Client: The target is the bacterial addiction module antidote protein of the HigA family.

Target sequence: MAISLPTQHMLHPGEILSEIYMKDRGLNQSSLAEALGCQPRKINEIVNGKRGISAEFAIALAAYFNTSAQMWVRLQADYDLFLAMQKVTA

Starting binder: SRAMLYRLLDRLIKIIRRLVMAKKTRKEVYKESIKDVKEYAKENGYKPSKDELAEIELVFNFAFDDAVYERKQAEAAQ

Co-folded model of the target and the binder:
């Protein structure tokens, strides 16, 4: 096992979005959805870990929050890797 | 708690941004930011689990790369 990834819980990019970026700016899910021109359900699903962040949505988040799009894409990829590794070790 | 982890991550991201804008090396930024976050956790009676430490390391890597990107964008705008 060369990778030191979490074994029980893994940070979903939605946690970073909601607990850091939205919280820092006083945004709720409805106000962010309005700002991005998307459905509030999409934000809710991402925040709750039910929906991943697509590359297209990563670009929108990056533009709005003044981050790199690569940050969001890499967070999602590491989460996807965590899930895949859980299946392999089962 | 998970809420405490989020506080540590927020603190980590902010420190990394500041140190990268001061053009500190990756090693310097890692040492200083991790030290600060660990001291903050200790002051609040919080000991991160093994999984939480791995999550902190993951966020360091992304936050560092993002801060470097932001710095380069600011430099290009001059």
């Amino acid at each position: 096992m060369a990778i030191s990834l979490p074994t029980q819980h893994m940070l979903h990019p939605g946690e970073i979005l909601s607990e850091i970026y939205m919280k820092d700016r006083g945004l709720n899910q409805s106000s962010l959805a309005e700002a991005l021109g998307c459905q509030p359900r999409k934000i809710n699903e991402i925040v709750n870990g039910k929906r991943g962040i697509s590359a297209e949505f990563a670009i929108a988040l990056a533009a709005y929050f003044n981050t790199s799009a690569q940050m969001w894409v890499r967070l999602q990829a590491d989460y996807d890797l965590f899930l895949a590794m859980q299946k392999v070790t089962a | 708690s998970r809420a405490m982890l989020y506080r540590l991550l927020d603190r980590l991201i902010k420190i990394i941004r500041r140190l990268v804008m001061a053009k500190k090396t990756r090693k310097e930024v890692y040492k200083e930011s991790i030290k600060d976050v660990k001291e903050y956790a200790k002051e609040n009676g919080y000991k991160p689990s093994k999984d939480e430490l791995a999550e902190i390391e993951l966020v360091f890597n992304f936050a560092f790369d993002d801060a470097v990107y932001e710095r380069k964008q600011a430099e290009a705008a001059q």

All structures and binding effects here are model predictions, with no measurement behind them.

What happens with N61Y and D66H? Binder N61 only grazes target R74, while D66 rests against target T67 and M71 and hydrogen-bonds to the backbone and side chain of S68.

Consultant: This variant is predicted to bind far more weakly than the start, which remains the running best. No reliable pose emerges. Losing the aspartate's hydrogen bonds is a plausible cause, but either substitution could be responsible.

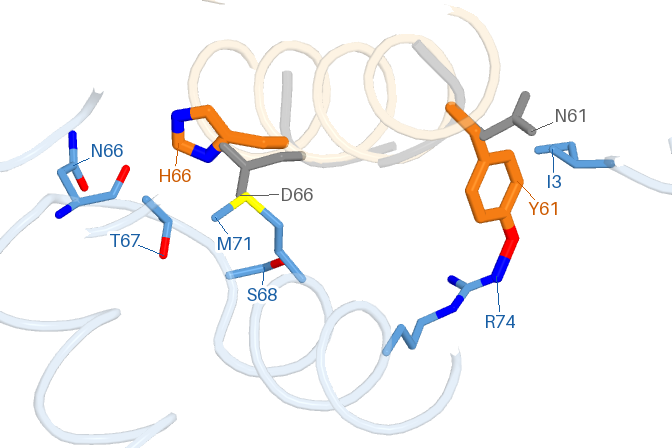
D66H and N61Y near target S68, M71 and R74, with old side chains gray, new ones orange and target residues blue. In every panel, a dashed line is a polar contact in that particular model; a bond that most other predictions lack is treated as absent in the text.

Client: And F62A? This phenylalanine in the binder's third helix lies against target R74 and L75.

Consultant: Predicted binding is far tighter, so F62A enters the running best. Alanine still touches target R74, while binder E55 gains contact with target M10, and binder L58 with target L5. Removing the bulky ring probably lets the helix settle more snugly.

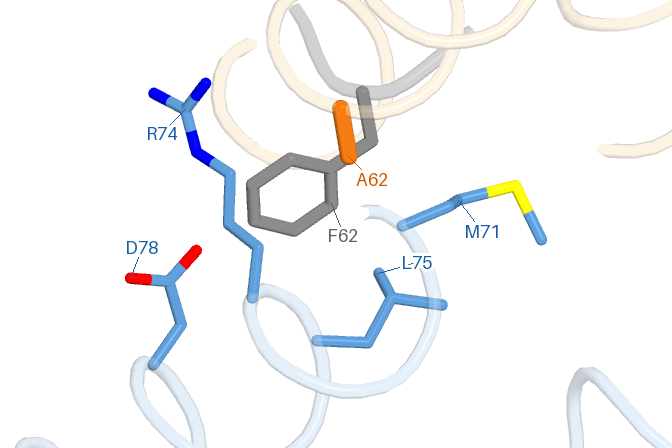
F62A beside target M71, R74, L75 and D78.

Client: What about K14F, replacing a first-helix lysine that forms a salt bridge with target D24?

Consultant: It is predicted to bind more weakly than the running best. Phenylalanine finds no lasting partner. Binder L9 and I13 pick up target I20 and Y21 respectively, but that apparently cannot repay the lost charge pair.

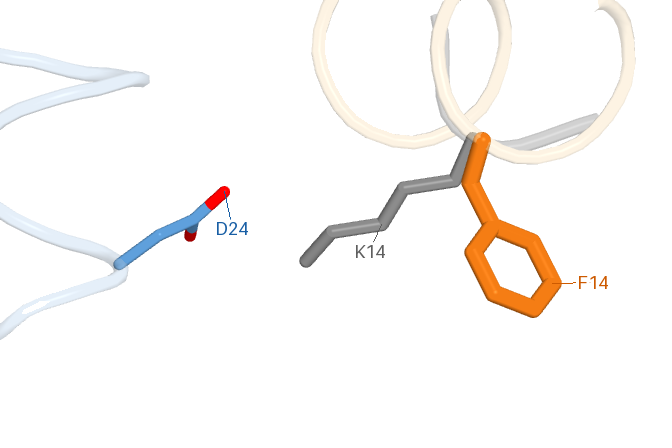
K14F beside target D24.

Client: How do Y6K and L58R fare? Binder Y6 touches target L11 and E19 and hydrogen-bonds to E15; binder L58 meets target L5, M10 and D78.

Consultant: Much weaker binding is predicted. The lysine forms a salt bridge with target E15, and the arginine with target D78, yet binder E55 loses its packing against target L11, and binder A62 against target R74. Partly burying these charges may cost more than the bridges return.

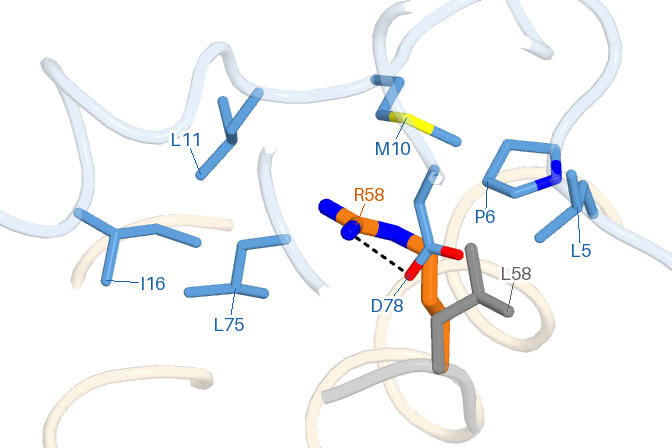
L58R among target L5, M10 and D78.

Client: What of L58M with Y69N? The leucine contacts target L5, M10 and D78, and the tyrosine, further along the third helix, covers target T67 and S68.

Consultant: The pair is predicted to bind far more weakly. Methionine keeps the leucine's partners and adds target P6, while asparagine hardly reaches target S68. Lost aromatic packing may explain it, though the more flexible methionine could also contribute.

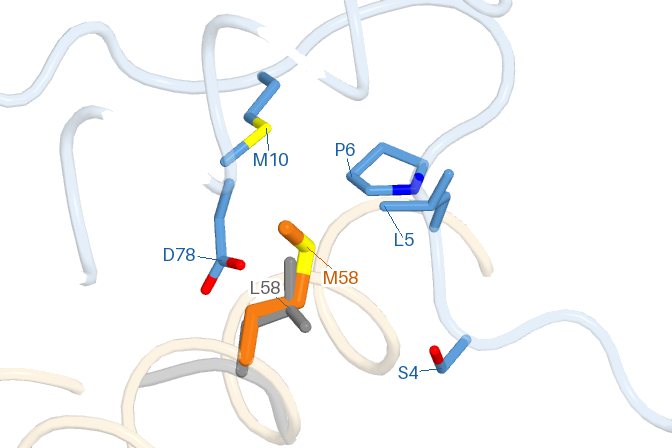
L58M among target L5, P6, M10 and D78.

Client: And R2T? The arginine leans on target L11 and forms a salt bridge with E15.

Consultant: Predicted binding is about the same, and the running best stands. Threonine only brushes those two residues, suggesting that this bridge at the helix tip contributes little.

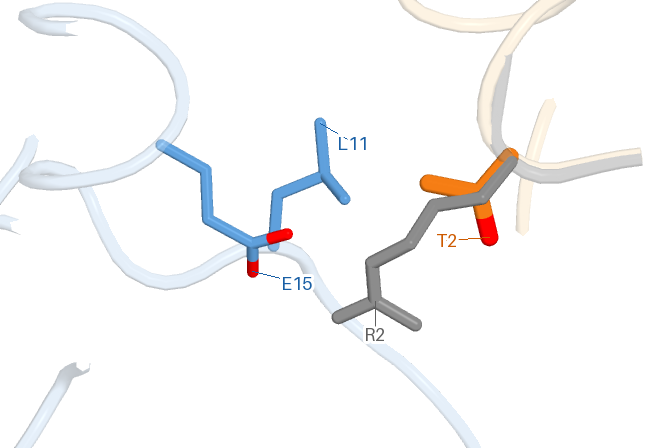
R2T beside target L11 and E15.

Client: What do D51K and D66V do? Binder D51 touches target P6 and Q8, hydrogen-bonding to the backbone of T7, Q8 and H9 and the T7 side chain. Binder D66 holds target S68 and touches T67 and M71.

Consultant: The variant is expected to bind far more weakly, and its placement is too uncertain to read contacts. Aspartate can accept hydrogen bonds from exposed loop amides; neither new side chain can, so two anchors probably disappear together.

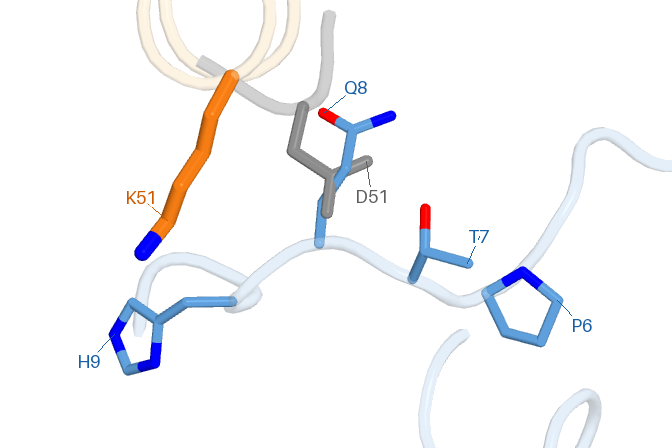
D51K beside target P6, T7, Q8 and H9.

Client: How about D10I with I13V? Both first-helix residues touch target I20, and the aspartate sits near the like-charged target D24.

Consultant: The prediction is much weaker binding. Valine retains target I20, but the new isoleucine scarcely meets E19 or I20. Distant contacts also go, including the hydrogen bond from binder D66 to the target S68 side chain. Poorer seating may outweigh any relief from repulsion.

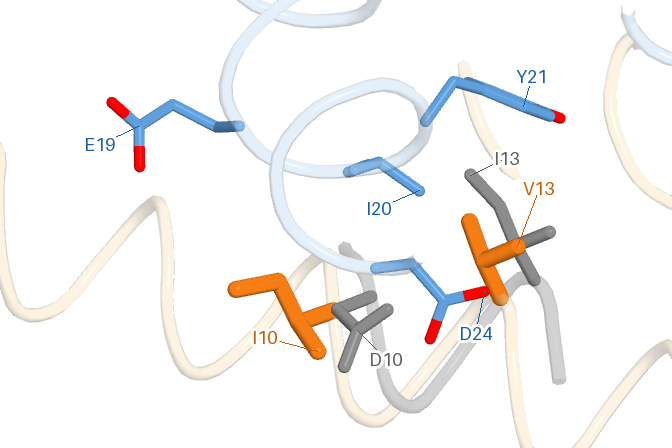
D10I and I13V near target E19, I20, Y21 and D24.

Client: And Y6L? The tyrosine packs against target L11 and E19 and hydrogen-bonds to E15.

Consultant: This one is predicted to bind more tightly, and Y6L joins F62A in the running best. Leucine packs against all three residues, while binder R2 adds packing with target E15, and binder L58 with target I3. A smaller side chain seems to fit better, even without the hydrogen bond.

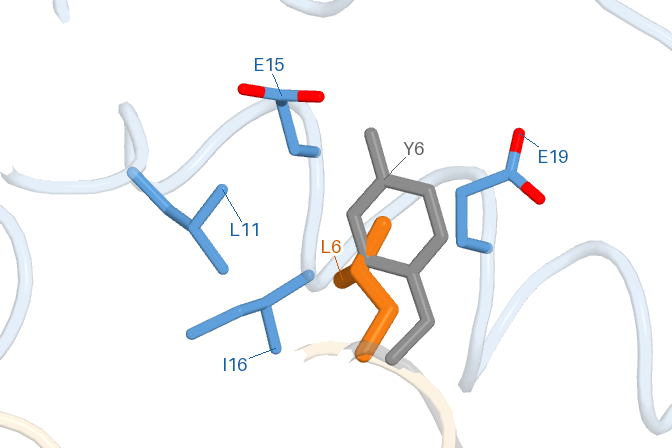
Y6L among target L11, E15, I16 and E19.

Client: What comes of R2K with E55Q? The arginine touches target L11 and pairs with E15. The glutamate, in the third helix, touches target M10 and L11 and hydrogen-bonds to the L11 backbone.

Consultant: Tighter binding is predicted, so both substitutions are carried forward. The contacts stay the same and do not explain the gain. A neutral amide might be easier to bury beside hydrophobic residues, but neither substitution can be credited alone.

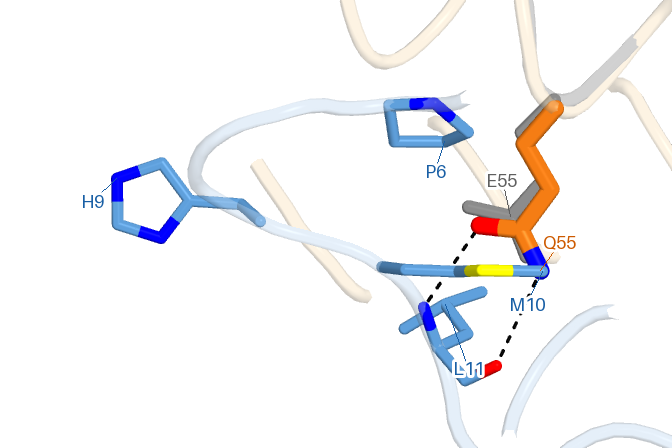
E55Q beside target H9, M10 and L11.

Client: What about D66A by itself? The aspartate hydrogen-bonds to target S68 and rests against T67 and M71.

Consultant: It is predicted to bind more weakly. Alanine keeps only target M71, and a new contact between binder E70 and target T67 apparently fails to compensate. This single substitution suggests that the aspartate's grip on the loop matters.

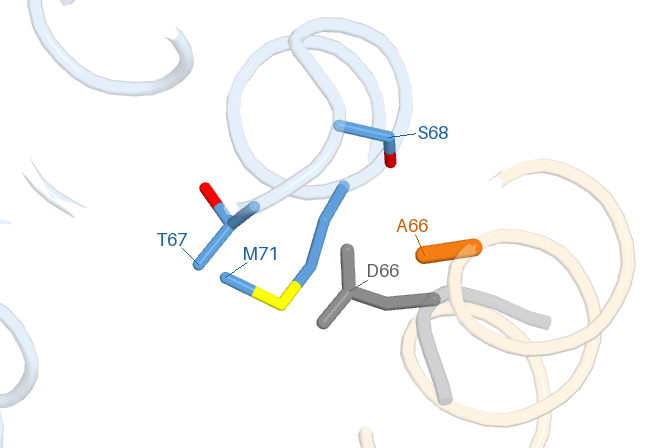
D66A beside target T67, S68 and M71.

Client: And L9F, where the first-helix leucine touches target I16?

Consultant: Modelled binding is essentially unchanged, so leucine stays. Phenylalanine also touches target I16, as binder L6 now does, but binder I13 loses target I20. The gain and loss may cancel.

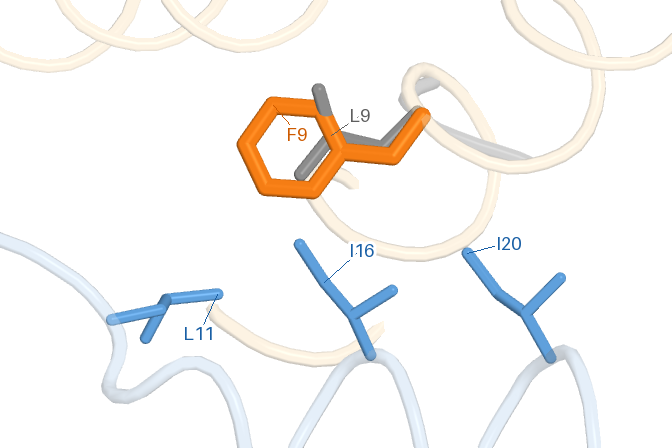
L9F among target L11, I16 and I20.

Client: How do D51M and Y69Q fare? The aspartate touches target P6 and hydrogen-bonds along T7 to H9; the tyrosine lies over target T67 and S68.

Consultant: Together they are predicted to bind far more weakly, and the binder shifts position. Methionine meets target M10 and F82, glutamine just skims target N66, and binder A54 and L58 lose target P6 and D78 respectively. Loosening both ends of the helix's contact surface is the likely problem.

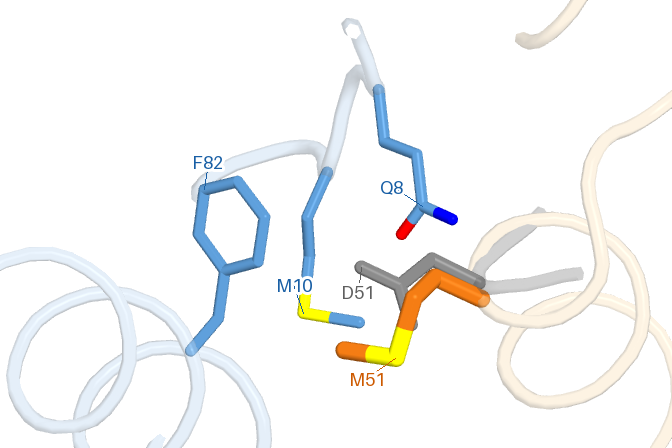
D51M near target Q8, M10 and F82, with the old binder overlaid on the new pose.

Client: What does L6T do? The leucine contacts target L11, E15 and E19.

Consultant: Expected binding holds about level, and the running best keeps leucine. Threonine retains only target E19, so the earlier gain here may owe more to removing tyrosine than to leucine's own packing.

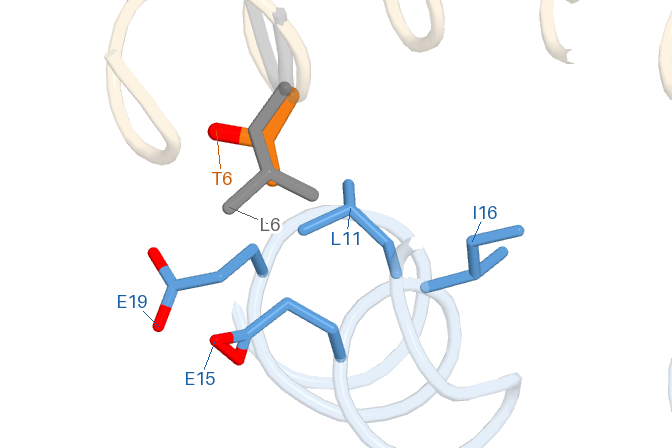
L6T among target L11, E15, I16 and E19.

Client: And D10R with D51I? Binder D10 touches target I20 near D24, while binder D51 holds the target loop from P6 to H9.

Consultant: This variant is predicted to bind more weakly. Arginine keeps target I20, forms a salt bridge with D24 and hydrogen-bonds to the E19 backbone. Isoleucine packs against target Q8, H9, M10 and F82 but makes no hydrogen bonds. That loss probably outweighs any benefit from the arginine, whose separate effect is unknown.

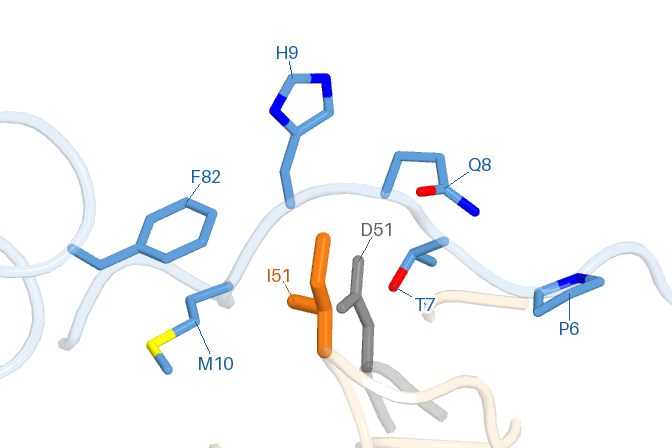
D51I near target Q8, H9, M10 and F82.

Client: What about A54V with E70V? The alanine touches target P6, and the glutamate sits at the fringe of target N66 and T67.

Consultant: There is no appreciable change in predicted binding, and neither is kept. Binder V54 contacts target L5 and P6, and binder V70 packs against target N66 and T67. However, binder Q55 loses packing with target L11, and binder Y69 with target T67, so contacts appear mostly to be traded.

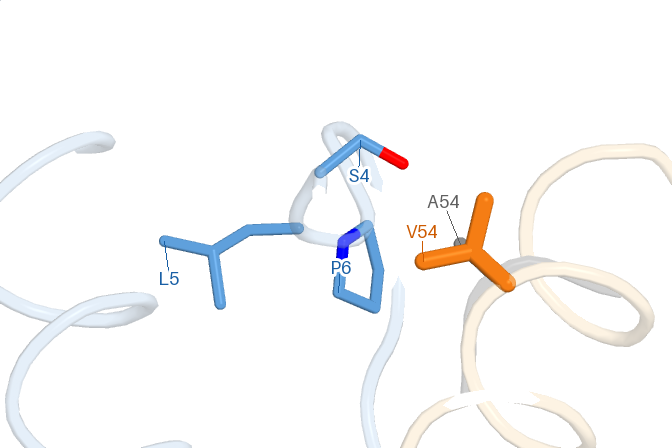
A54V beside target S4, L5 and P6.

Client: What happens with D66R and E70N? The aspartate engages target T67, S68 and M71; the glutamate lightly brushes target N66 and T67.

Consultant: Binding is predicted to be far weaker, with an altered pose. Arginine turns to target D24, F65 and N66, near the positively charged R25, while asparagine only grazes target N66. The new salt bridge and backbone hydrogen bond seem a poor exchange for the hold on target S68.

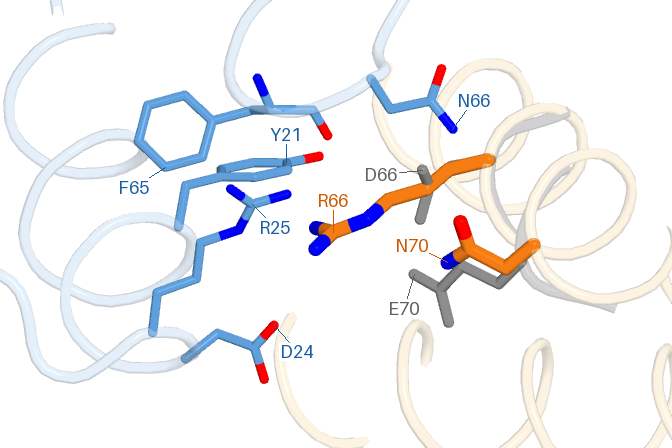
D66R and E70N near target D24, R25, F65 and N66, with the old binder overlaid on the new pose.

Client: And E57Q? This third-helix glutamate makes only glancing contact with target I3.

Consultant: It is predicted to bind about as tightly, leaving the running best in place. Glutamine has no consistent target contact, and the hydrogen bond from the binder N61 backbone to target R74 disappears. The position looks peripheral.

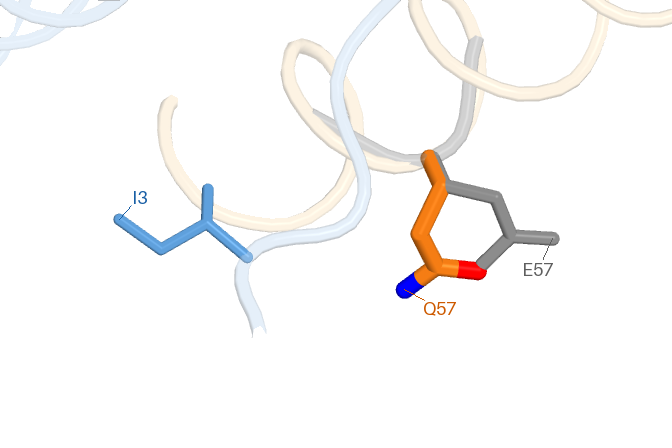
E57Q beside target I3.

Client: Which variant is best overall?

Consultant: The one carrying R2K, Y6L, E55Q and F62A. It is predicted to bind far more tightly than the start, with a confidently modelled interface.

Its sequence: SKAMLLRLLDRLIKIIRRLVMAKKTRKEVYKESIKDVKEYAKENGYKPSKDELAQIELVFNAAFDDAVYERKQAEAAQ

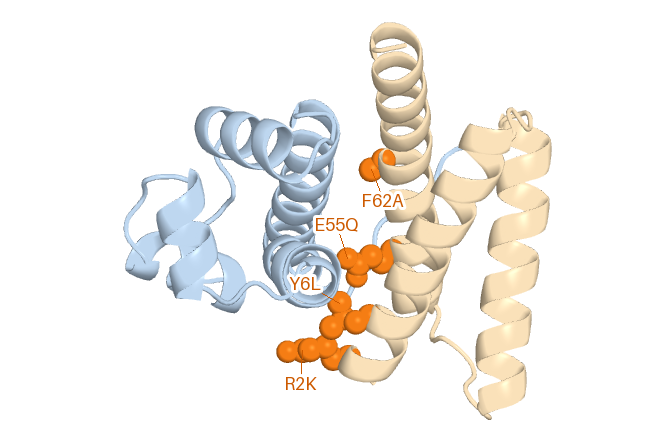
The whole final complex, with the target pale blue, the binder pale orange and side chains that differ from the start as orange spheres.

Client: So what does this target want from a binder?

Consultant: The predictions favor a third helix held by two aspartates: binder D51 against the target backbone from T7 to H9, and binder D66 against target S68. Every variant replacing either ranks lower, although only D66 is changed alone. Between them, they favor a small alanine at binder position 62, facing target R74 and L75. Leucine at 58, tyrosine at 69, and glutamine at 55 alongside lysine at 2 are also preferred, on the evidence of paired substitutions. Binder D65 pairs with target R74, but its importance is untested.

On the binder's first helix, they favor something smaller than tyrosine at 6, with leucine and threonine comparable, and a lysine at 14 to meet target D24. Binder positions 2, 9, 54, 57 and 70 show some tolerance.

The things to avoid are a bulky ring at 62, trading loop hydrogen bonds for hydrophobic contact, and the combinations D10I with I13V and Y6K with L58R. Extra salt bridges or packing do not reliably tighten predicted binding when existing contacts are lost in exchange.